The target is an (S)-ureidoglycine aminohydrolase cupin domain-containing protein from Flavobacteriales: MEVIKLSYPENDCYLKYIIQKQEKGIAVDCGSVVLKKGQKLDFKTLDSHEISYLISGKLKVFTKDGNEKIMNAGDLIYLNKDEIRKTETLEKSEILFFLFKED

The starting binder is an antibody Fv: VH: QVELVQSGAEVKKPGESLKISCKGSGYTFTDFQIGWVRQAPGKGLEWMGEILTQRSYTEYSPSFQGQVTISADKSISTAYLQWSSLKASDTAMYYCARTNGLSTRFDYWGQGTLVTVSS VL: DIALTQPASVSGSPGQSITISCTGTSSDGGEWNTFSWYQQHPGKAPKLMIYEDDKRPSGVSNRFSGSKSGNTASLTISGLQAEDEADYYCSSSAAGTDIVVFGGGTKLTVL

Predicted structure:
Amino acid sequence: MEVIKLSYPENDCYLKYIIQKQEKGIAVDCGSVVLKKGQKLDFKTLDSHEISYLISGKLKVFTKDGNEKIMNAGDLIYLNKDEIRKTETLEKSEILFFLFKED
Amino acid sequence: QVELVQSGAEVKKPGESLKISCKGSGYTFTDFQIGWVRQAPGKGLEWMGEILTQRSYTEYSPSFQGQVTISADKSISTAYLQWSSLKASDTAMYYCARTNGLSTRFDYWGQGTLVTVSS
Amino acid sequence: DIALTQPASVSGSPGQSITISCTGTSSDGGEWNTFSWYQQHPGKAPKLMIYEDDKRPSGVSNRFSGSKSGNTASLTISGLQAEDEADYYCSSSAAGTDIVVFGGGTKLTVL
Repeated sequence: MEVIKLSYPENDCYLKYIIQKQEKGIAVDCGSVVLKKGQKLDFKTLDSHEISYLISGKLKVFTKDGNEKIMNAGDLIYLNKDEIRKTETLEKSEILFFLFKED
Repeated sequence: QVELVQSGAEVKKPGESLKISCKGSGYTFTDFQIGWVRQAPGKGLEWMGEILTQRSYTEYSPSFQGQVTISADKSISTAYLQWSSLKASDTAMYYCARTNGLSTRFDYWGQGTLVTVSS
Repeated sequence: DIALTQPASVSGSPGQSITISCTGTSSDGGEWNTFSWYQQHPGKAPKLMIYEDDKRPSGVSNRFSGSKSGNTASLTISGLQAEDEADYYCSSSAAGTDIVVFGGGTKLTVL
């Protein structure tokens, strides 16, 4: 059992891995993200399922078919490993993320 | 200071193997990806592939799939580009570059490794 | 068929503004992700000048600006100086792929 204090990326980093576990059959990563206002995240595939929690800030999230959703502080997003999204950062945002992958 | 330092220039013959390195410092190596970019003499930049150093997951350009191996040793913050059998057409400058994986952004580059393959 | 197309060369006089274009094409006309731009002087590694279409890294002169309209990115250099003479490359990926593409490069000559 590990109790770890959440920390954030420093300086020019925007992402920090905090918990990195690989057990037989599954890989789990947990970390934090800080996005500046106006920062964009591209449509990319992640070879993992994703759960992300918006701790603070405000994001606009786009699907490839053009649908838009606003995420506010306290919101969660779940993405299957084949789903992609583009993100625009409306306010400085702090995010806790979890990635899950079957080996 | 973020820095990528590559191994030195190589002079090789066709059919020989080669492994060149790229050591990252001044940042948390596993928080970023390392991409490899080829530049043949007098030619433009070509993306060869990149490795997600945290998970040793590698993506290759279709043009280089099966031609090279990209790997990393996160315990020494080092990425590698490797050939099992060099060809004369592999003569080029090879750069490593750091990227965040969320957008196309190669923010720091190694100094380059010149590989010369001649009979 | 995926490519980023740049003009082979552009030129300008000191003090002028010039623009270098970069157009993403694919057989299905799909969207491209954000663009980045790199400057490369002879014998040197490339240097990131613009990322996420229009953002400058710390230490890059505000004479360099970027924009995007549809699948065409533009790099504009204002107040052209002799040291701006270099090769310029754009880069992006087609949306939903992890495949990075560089443009063929543009040689900027300052006359």

HC and LC mark the binder's heavy and light chains, each numbered sequentially. The HC loops meet the target around Tyr14, Tyr17 and Leu41, while the LC loops mostly follow its Gly38 to Thr45 stretch. All structures and binding outcomes here are computational predictions, not measurements. Each mutant is built on and compared with the template, the best design so far.

## Mutant 1

Q: What does HC N100G + LC D98E, in the two CDR3 loops, do?

A: Predicted binding is reduced, so the template stays. HC Asn100 rests against target Tyr14 and bonds to it through its backbone, while LC Asp98 hydrogen-bonds to target Thr45. The mutant cannot be placed reliably. Glycine may sacrifice packing, or the longer glutamate may overshoot its partner.

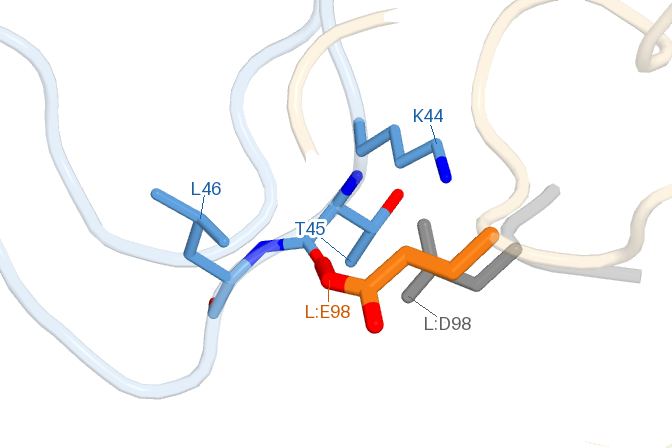
LC D98E is shown with the old side chain gray, the new one orange, and target Lys44, Thr45 and Leu46 blue. Each close-up shows one of several predicted models, with close polar atoms joined by dashes; the text goes by what most predictions agree on, which may be fewer bonds.

## Mutant 2

Q: How does HC L52Q, in CDR-H2, fare?

A: Predicted binding is essentially unchanged, and leucine stays. Both residues only graze target Tyr17, which probably explains why polarity matters little here.

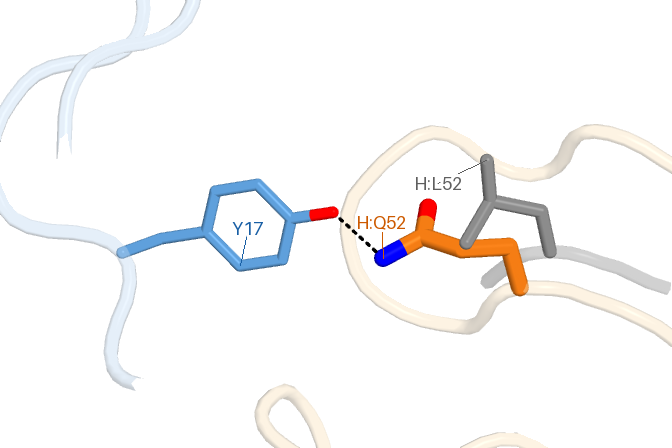
HC L52Q is shown beside target Tyr17.

## Mutant 3

Q: What follows from LC D53S, in CDR-L2?

A: This change is expected to reduce affinity and is dropped. LC Asp53 forms a salt bridge with target Lys40, which neutral serine cannot reproduce. That loss is the likely cause, though the mutant's modelled position is uncertain.

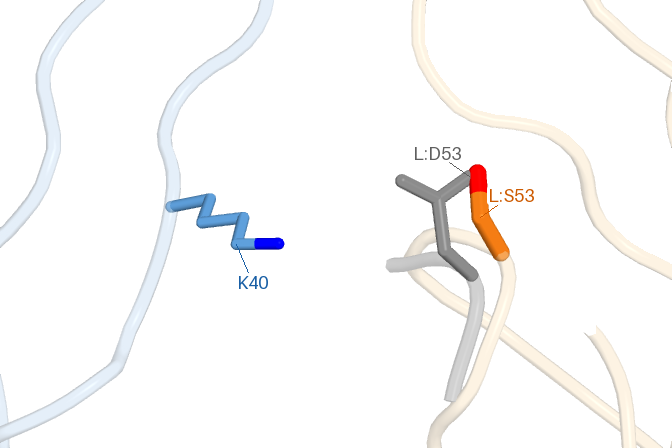
LC D53S appears with target Lys40.

## Mutant 4

Q: What is the effect of HC Q54R, in CDR-H2?

A: Predicted binding is improved, making this the template. Arginine lies against target Tyr17 and Gln20 as glutamine does, but gives up the hydrogen bond to Gln20. HC Arg55 also loses its bond to target Ser48. These contacts do not explain the gain.

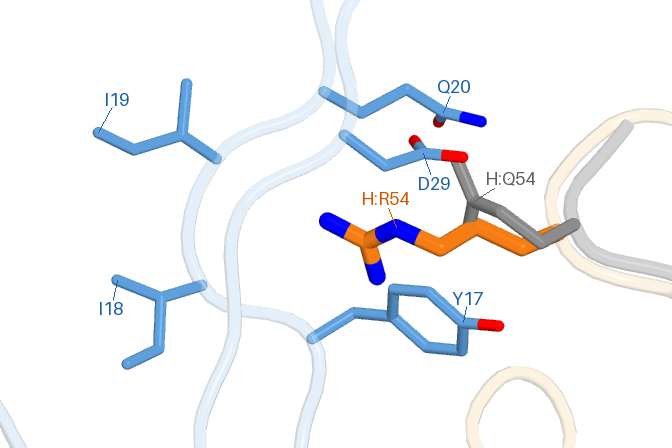
HC Q54R is drawn with target Tyr17 to Gln20 and Asp29.

## Mutant 5

Q: What happens with HC D31G, in CDR-H1?

A: The change is predicted to stabilize the complex and is carried forward. Aspartate hydrogen-bonds to the backbone of target Tyr17, whereas glycine merely brushes target Tyr14. HC Arg54 also stops packing against target Gln20. With contacts being lost, the cause is unclear; backbone freedom or removal of a charge may contribute.

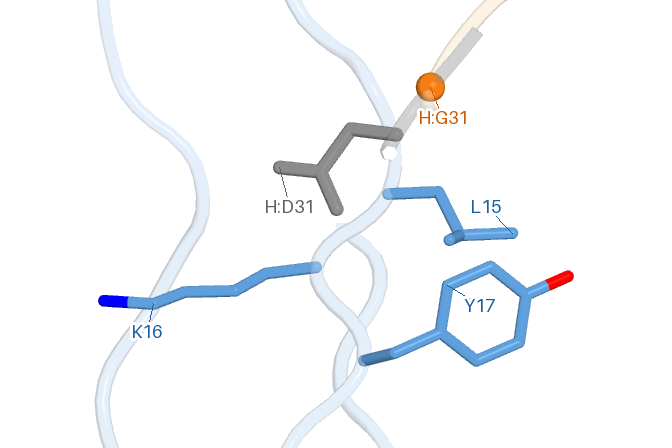
HC D31G is shown near target Leu15, Lys16 and Tyr17.

## Mutant 6

Q: How does LC N33R + G96A, in CDR-L1 and CDR-L3, compare?

A: Predicted binding is greatly reduced, and neither change is kept. LC Asn33 fits against target Asp42 and Phe43 and bonds to the latter's backbone. LC Gly96 lightly touches target Phe43, Thr45 and Ile84. No dependable structure emerges for the mutant, but either larger side chain could crowd this patch.

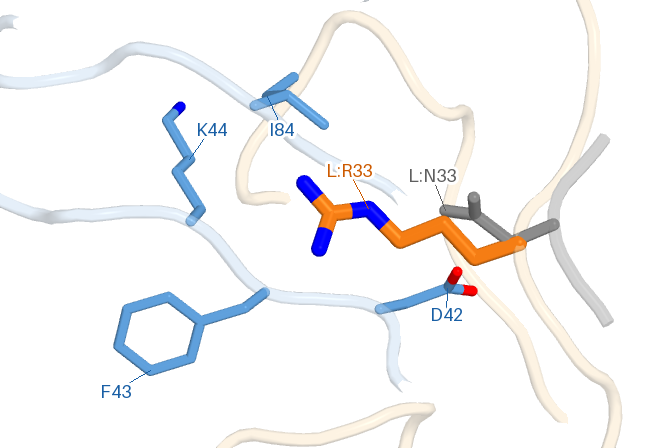
LC N33R appears with target Asp42, Phe43, Lys44 and Ile84.

## Mutant 7

Q: What does LC D98T do in CDR-L3?

A: It is predicted to be very harmful, so aspartate stays. LC Asp98 packs against target Thr45 and hydrogen-bonds to both its backbone and side chain. The substituted threonine hardly reaches it, suggesting that the carboxylate's shape and ability to accept hydrogen bonds matter.

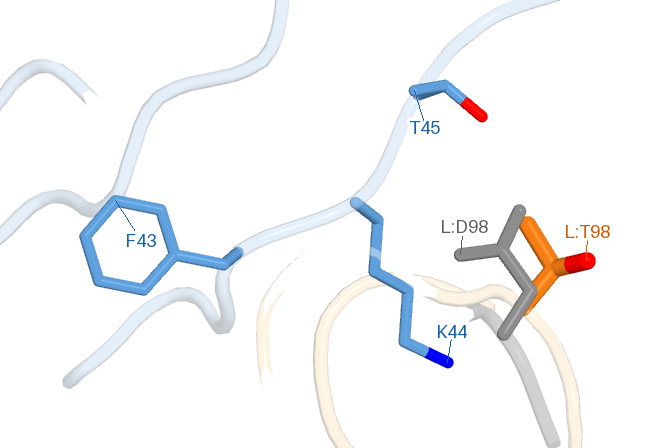
LC D98T is drawn with target Phe43, Lys44 and Thr45.

## Mutant 8

Q: What comes of HC T104R + LC T34K, in CDR-H3 and CDR-L1?

A: The pair is expected to reduce affinity sharply and is discarded. Both threonines hydrogen-bond to target Asp42, and LC Thr34 also sits against target Lys40. The mutant has no reliable binding mode. Long cations may fit poorly near target Lys40 and Lys44, but this pair cannot show which change is responsible.

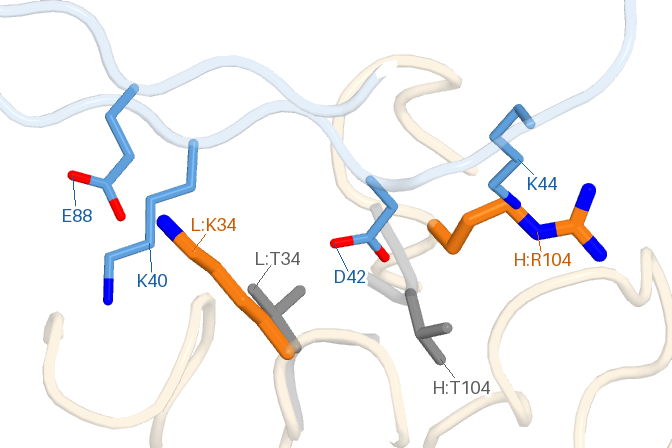
HC T104R + LC T34K is overlaid on the template's pose with target Lys40, Asp42, Lys44 and Glu88.

## Mutant 9

Q: How does HC F32H, in CDR-H1, affect the complex?

A: It is predicted to destabilize it, so the template stands. Phenylalanine leans on target Cys13, which histidine scarcely contacts. The smaller, more polar ring probably covers this nonpolar side chain less well.

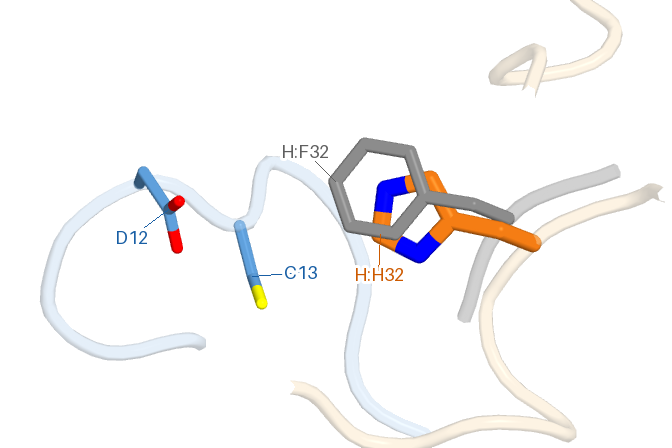
HC F32H is shown beside target Asp12 and Cys13.

## Mutant 10

Q: What results from HC G101L + L102F, in CDR-H3?

A: The pair is expected to enhance affinity and enters the template. Where HC Gly101 only skims target Lys44, leucine packs against target Tyr14 and bonds to it through its backbone. HC Phe102 keeps leucine's contacts with target Tyr14 and Leu41 and its backbone bond to Asp42, while also reaching Val33 and Leu35.

Nearby, HC Gly31 gains a backbone bond to target Tyr14, and HC Phe32 shifts there from target Cys13. HC Thr104 loses its bond to target Asp42, and HC Arg55 is no longer near the like charge of target Lys101. Fuller hydrophobic packing plausibly explains the gain, though neither change can be credited alone.

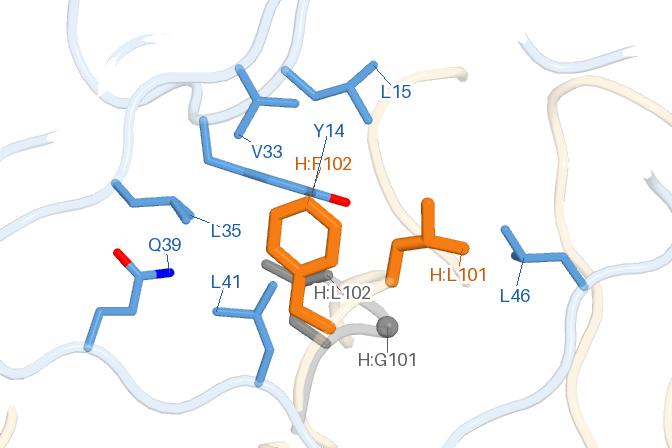
HC G101L + L102F appears among target residues including Tyr14, Val33, Leu35 and Leu41.

## Mutant 11

Q: What does LC T34K do by itself?

A: Predicted binding is greatly reduced, so threonine stays. LC Thr34 nestles against target Lys40 and Asp42, bonding to Asp42 through both backbone and side chain. The mutant's placement is uncertain, but lysine probably crowds the site and repels target Lys40. This change could suffice to explain mutant 8, without clearing HC T104R.

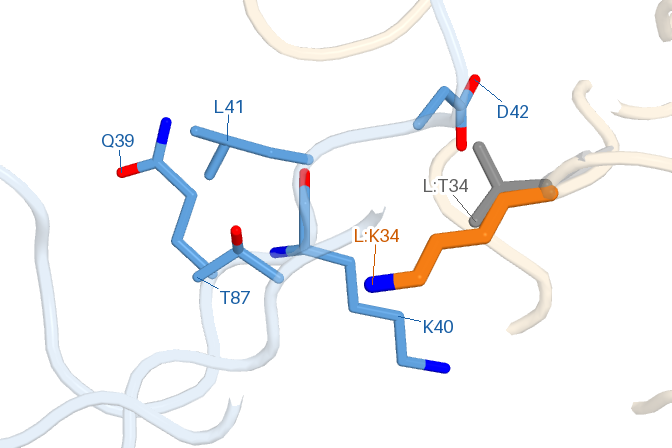
LC T34K is overlaid on the template's pose with target Gln39 to Asp42 and Thr87.

## Mutant 12

Q: How does HC F102K, in CDR-H3, fare?

A: It is predicted to destabilize the complex severely and is rejected. The phenylalanine ring lies among target Tyr14, Val33, Leu35 and Leu41. No trustworthy arrangement is found with lysine, presumably because burying a charge in this hydrophobic pocket is costly.

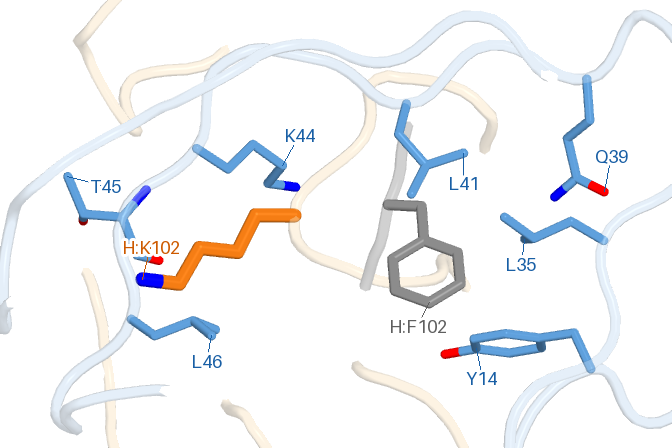
HC F102K is overlaid on the template's pose among target residues including Tyr14, Leu35 and Leu41.

## Mutant 13

Q: What about HC S103D, next along the loop?

A: The change is predicted to be harmful and is not kept. Serine rests against target Asp42, whereas aspartate hydrogen-bonds to target Tyr14. HC Gly31 and Leu101 lose their backbone bonds to that tyrosine, although HC Phe102 gains one. Repulsion from target Asp42 may drive the rearrangement.

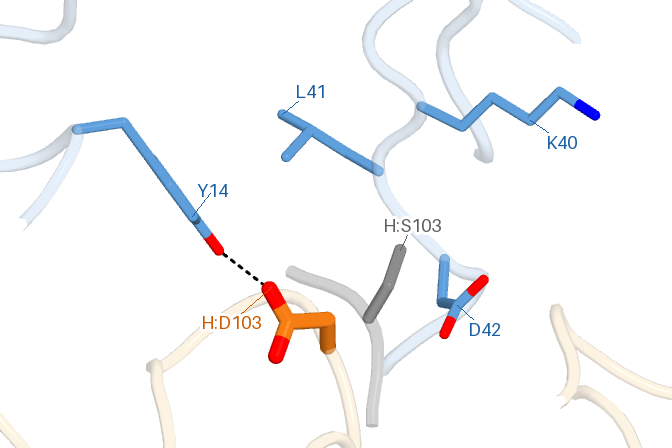
HC S103D is drawn with target Tyr14, Lys40, Leu41 and Asp42.

## Mutant 14

Q: What is the effect of HC N100F, in CDR-H3?

A: It is predicted to be harmless but no real help, so asparagine stays. Either residue packs against target Tyr14. HC Gly31, Phe32 and Phe102 lose contacts with that tyrosine while packing is gained at target Cys13 and Lys44, perhaps an even trade.

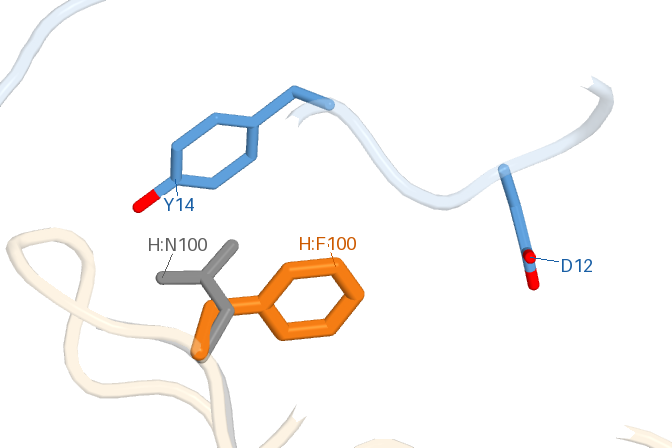
HC N100F is shown with target Asp12 and Tyr14.

## Mutant 15

Q: What happens with HC N100V + LC E52H, in CDR-H3 and CDR-L2?

A: A large reduction in affinity is expected, and the template stands. Valine still packs against target Tyr14, with neighbouring shifts much like those in mutant 14. LC Glu52 lies against target Lys40 and bonds to its backbone, while histidine makes only glancing contact. That points toward LC E52H, although neither change is isolated.

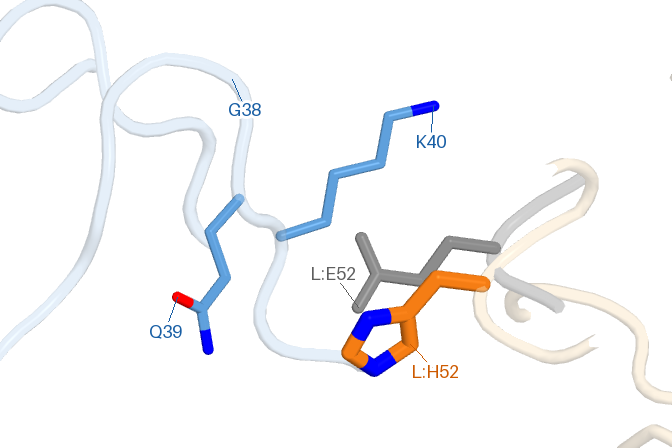
LC E52H appears beside target Gly38, Gln39 and Lys40.

## Mutant 16

Q: What does restoring two starting residues, HC R54Q + F102L, do?

A: Predicted binding is about the same, so the template is retained. Glutamine regains packing with target Gln20 and hydrogen-bonds to it and Asp29. Leucine loses target Val33 and Leu35 but holds Tyr14, Leu41 and Asp42. The effects may cancel, or both may be small, which would suggest that HC Leu101 supplies much of mutant 10's gain.

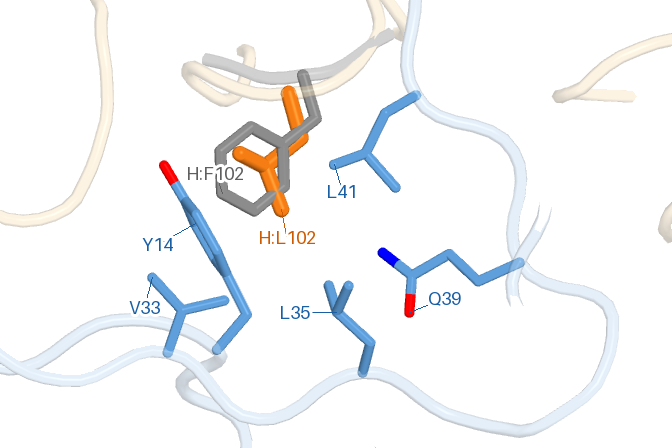
HC F102L is drawn with target Tyr14, Val33, Leu35, Gln39 and Leu41.

## The final design

The best design is mutant 10, carrying HC D31G + Q54R + G101L + L102F, with predicted binding greatly improved over the start: VH: QVELVQSGAEVKKPGESLKISCKGSGYTFTGFQIGWVRQAPGKGLEWMGEILTRRSYTEYSPSFQGQVTISADKSISTAYLQWSSLKASDTAMYYCARTNLFSTRFDYWGQGTLVTVSS VL: DIALTQPASVSGSPGQSITISCTGTSSDGGEWNTFSWYQQHPGKAPKLMIYEDDKRPSGVSNRFSGSKSGNTASLTISGLQAEDEADYYCSSSAAGTDIVVFGGGTKLTVL

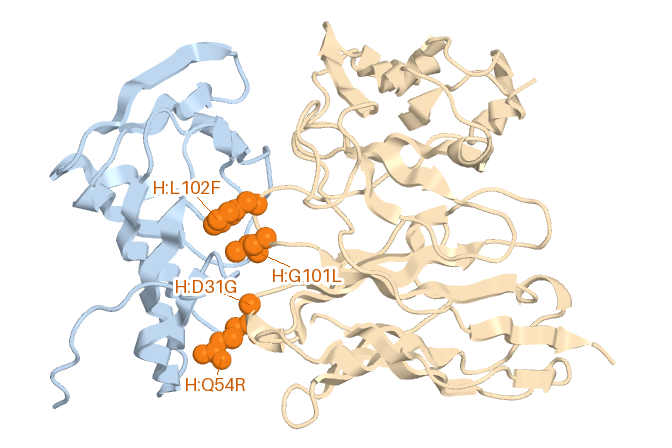
The final complex is shown with the target pale blue, the binder pale orange, and side chains that differ from the start as orange spheres.

The predictions favor a hydrophobic CDR-H3 tip: leucine at HC 101 against target Tyr14, and phenylalanine, or perhaps leucine, at HC 102 facing target Val33, Leu35 and Leu41. They also prefer phenylalanine to histidine at HC 32 and glycine to aspartate at HC 31. HC 52 tolerates glutamine and HC 100 phenylalanine, while the benefit of HC Arg54 may depend on context.

On the light chain, they favor closely matched polar side chains: LC Thr34 for target Asp42, LC Asp98 for target Thr45, and acidic LC Asp53, probably with LC Glu52, for target Lys40. LC Asn33 and Gly96 are safest left alone, though they are tested only together. The predictions disfavor removing these polar partners, placing lysine at HC 102 or LC 34, and putting an acid at HC 103 beside target Asp42.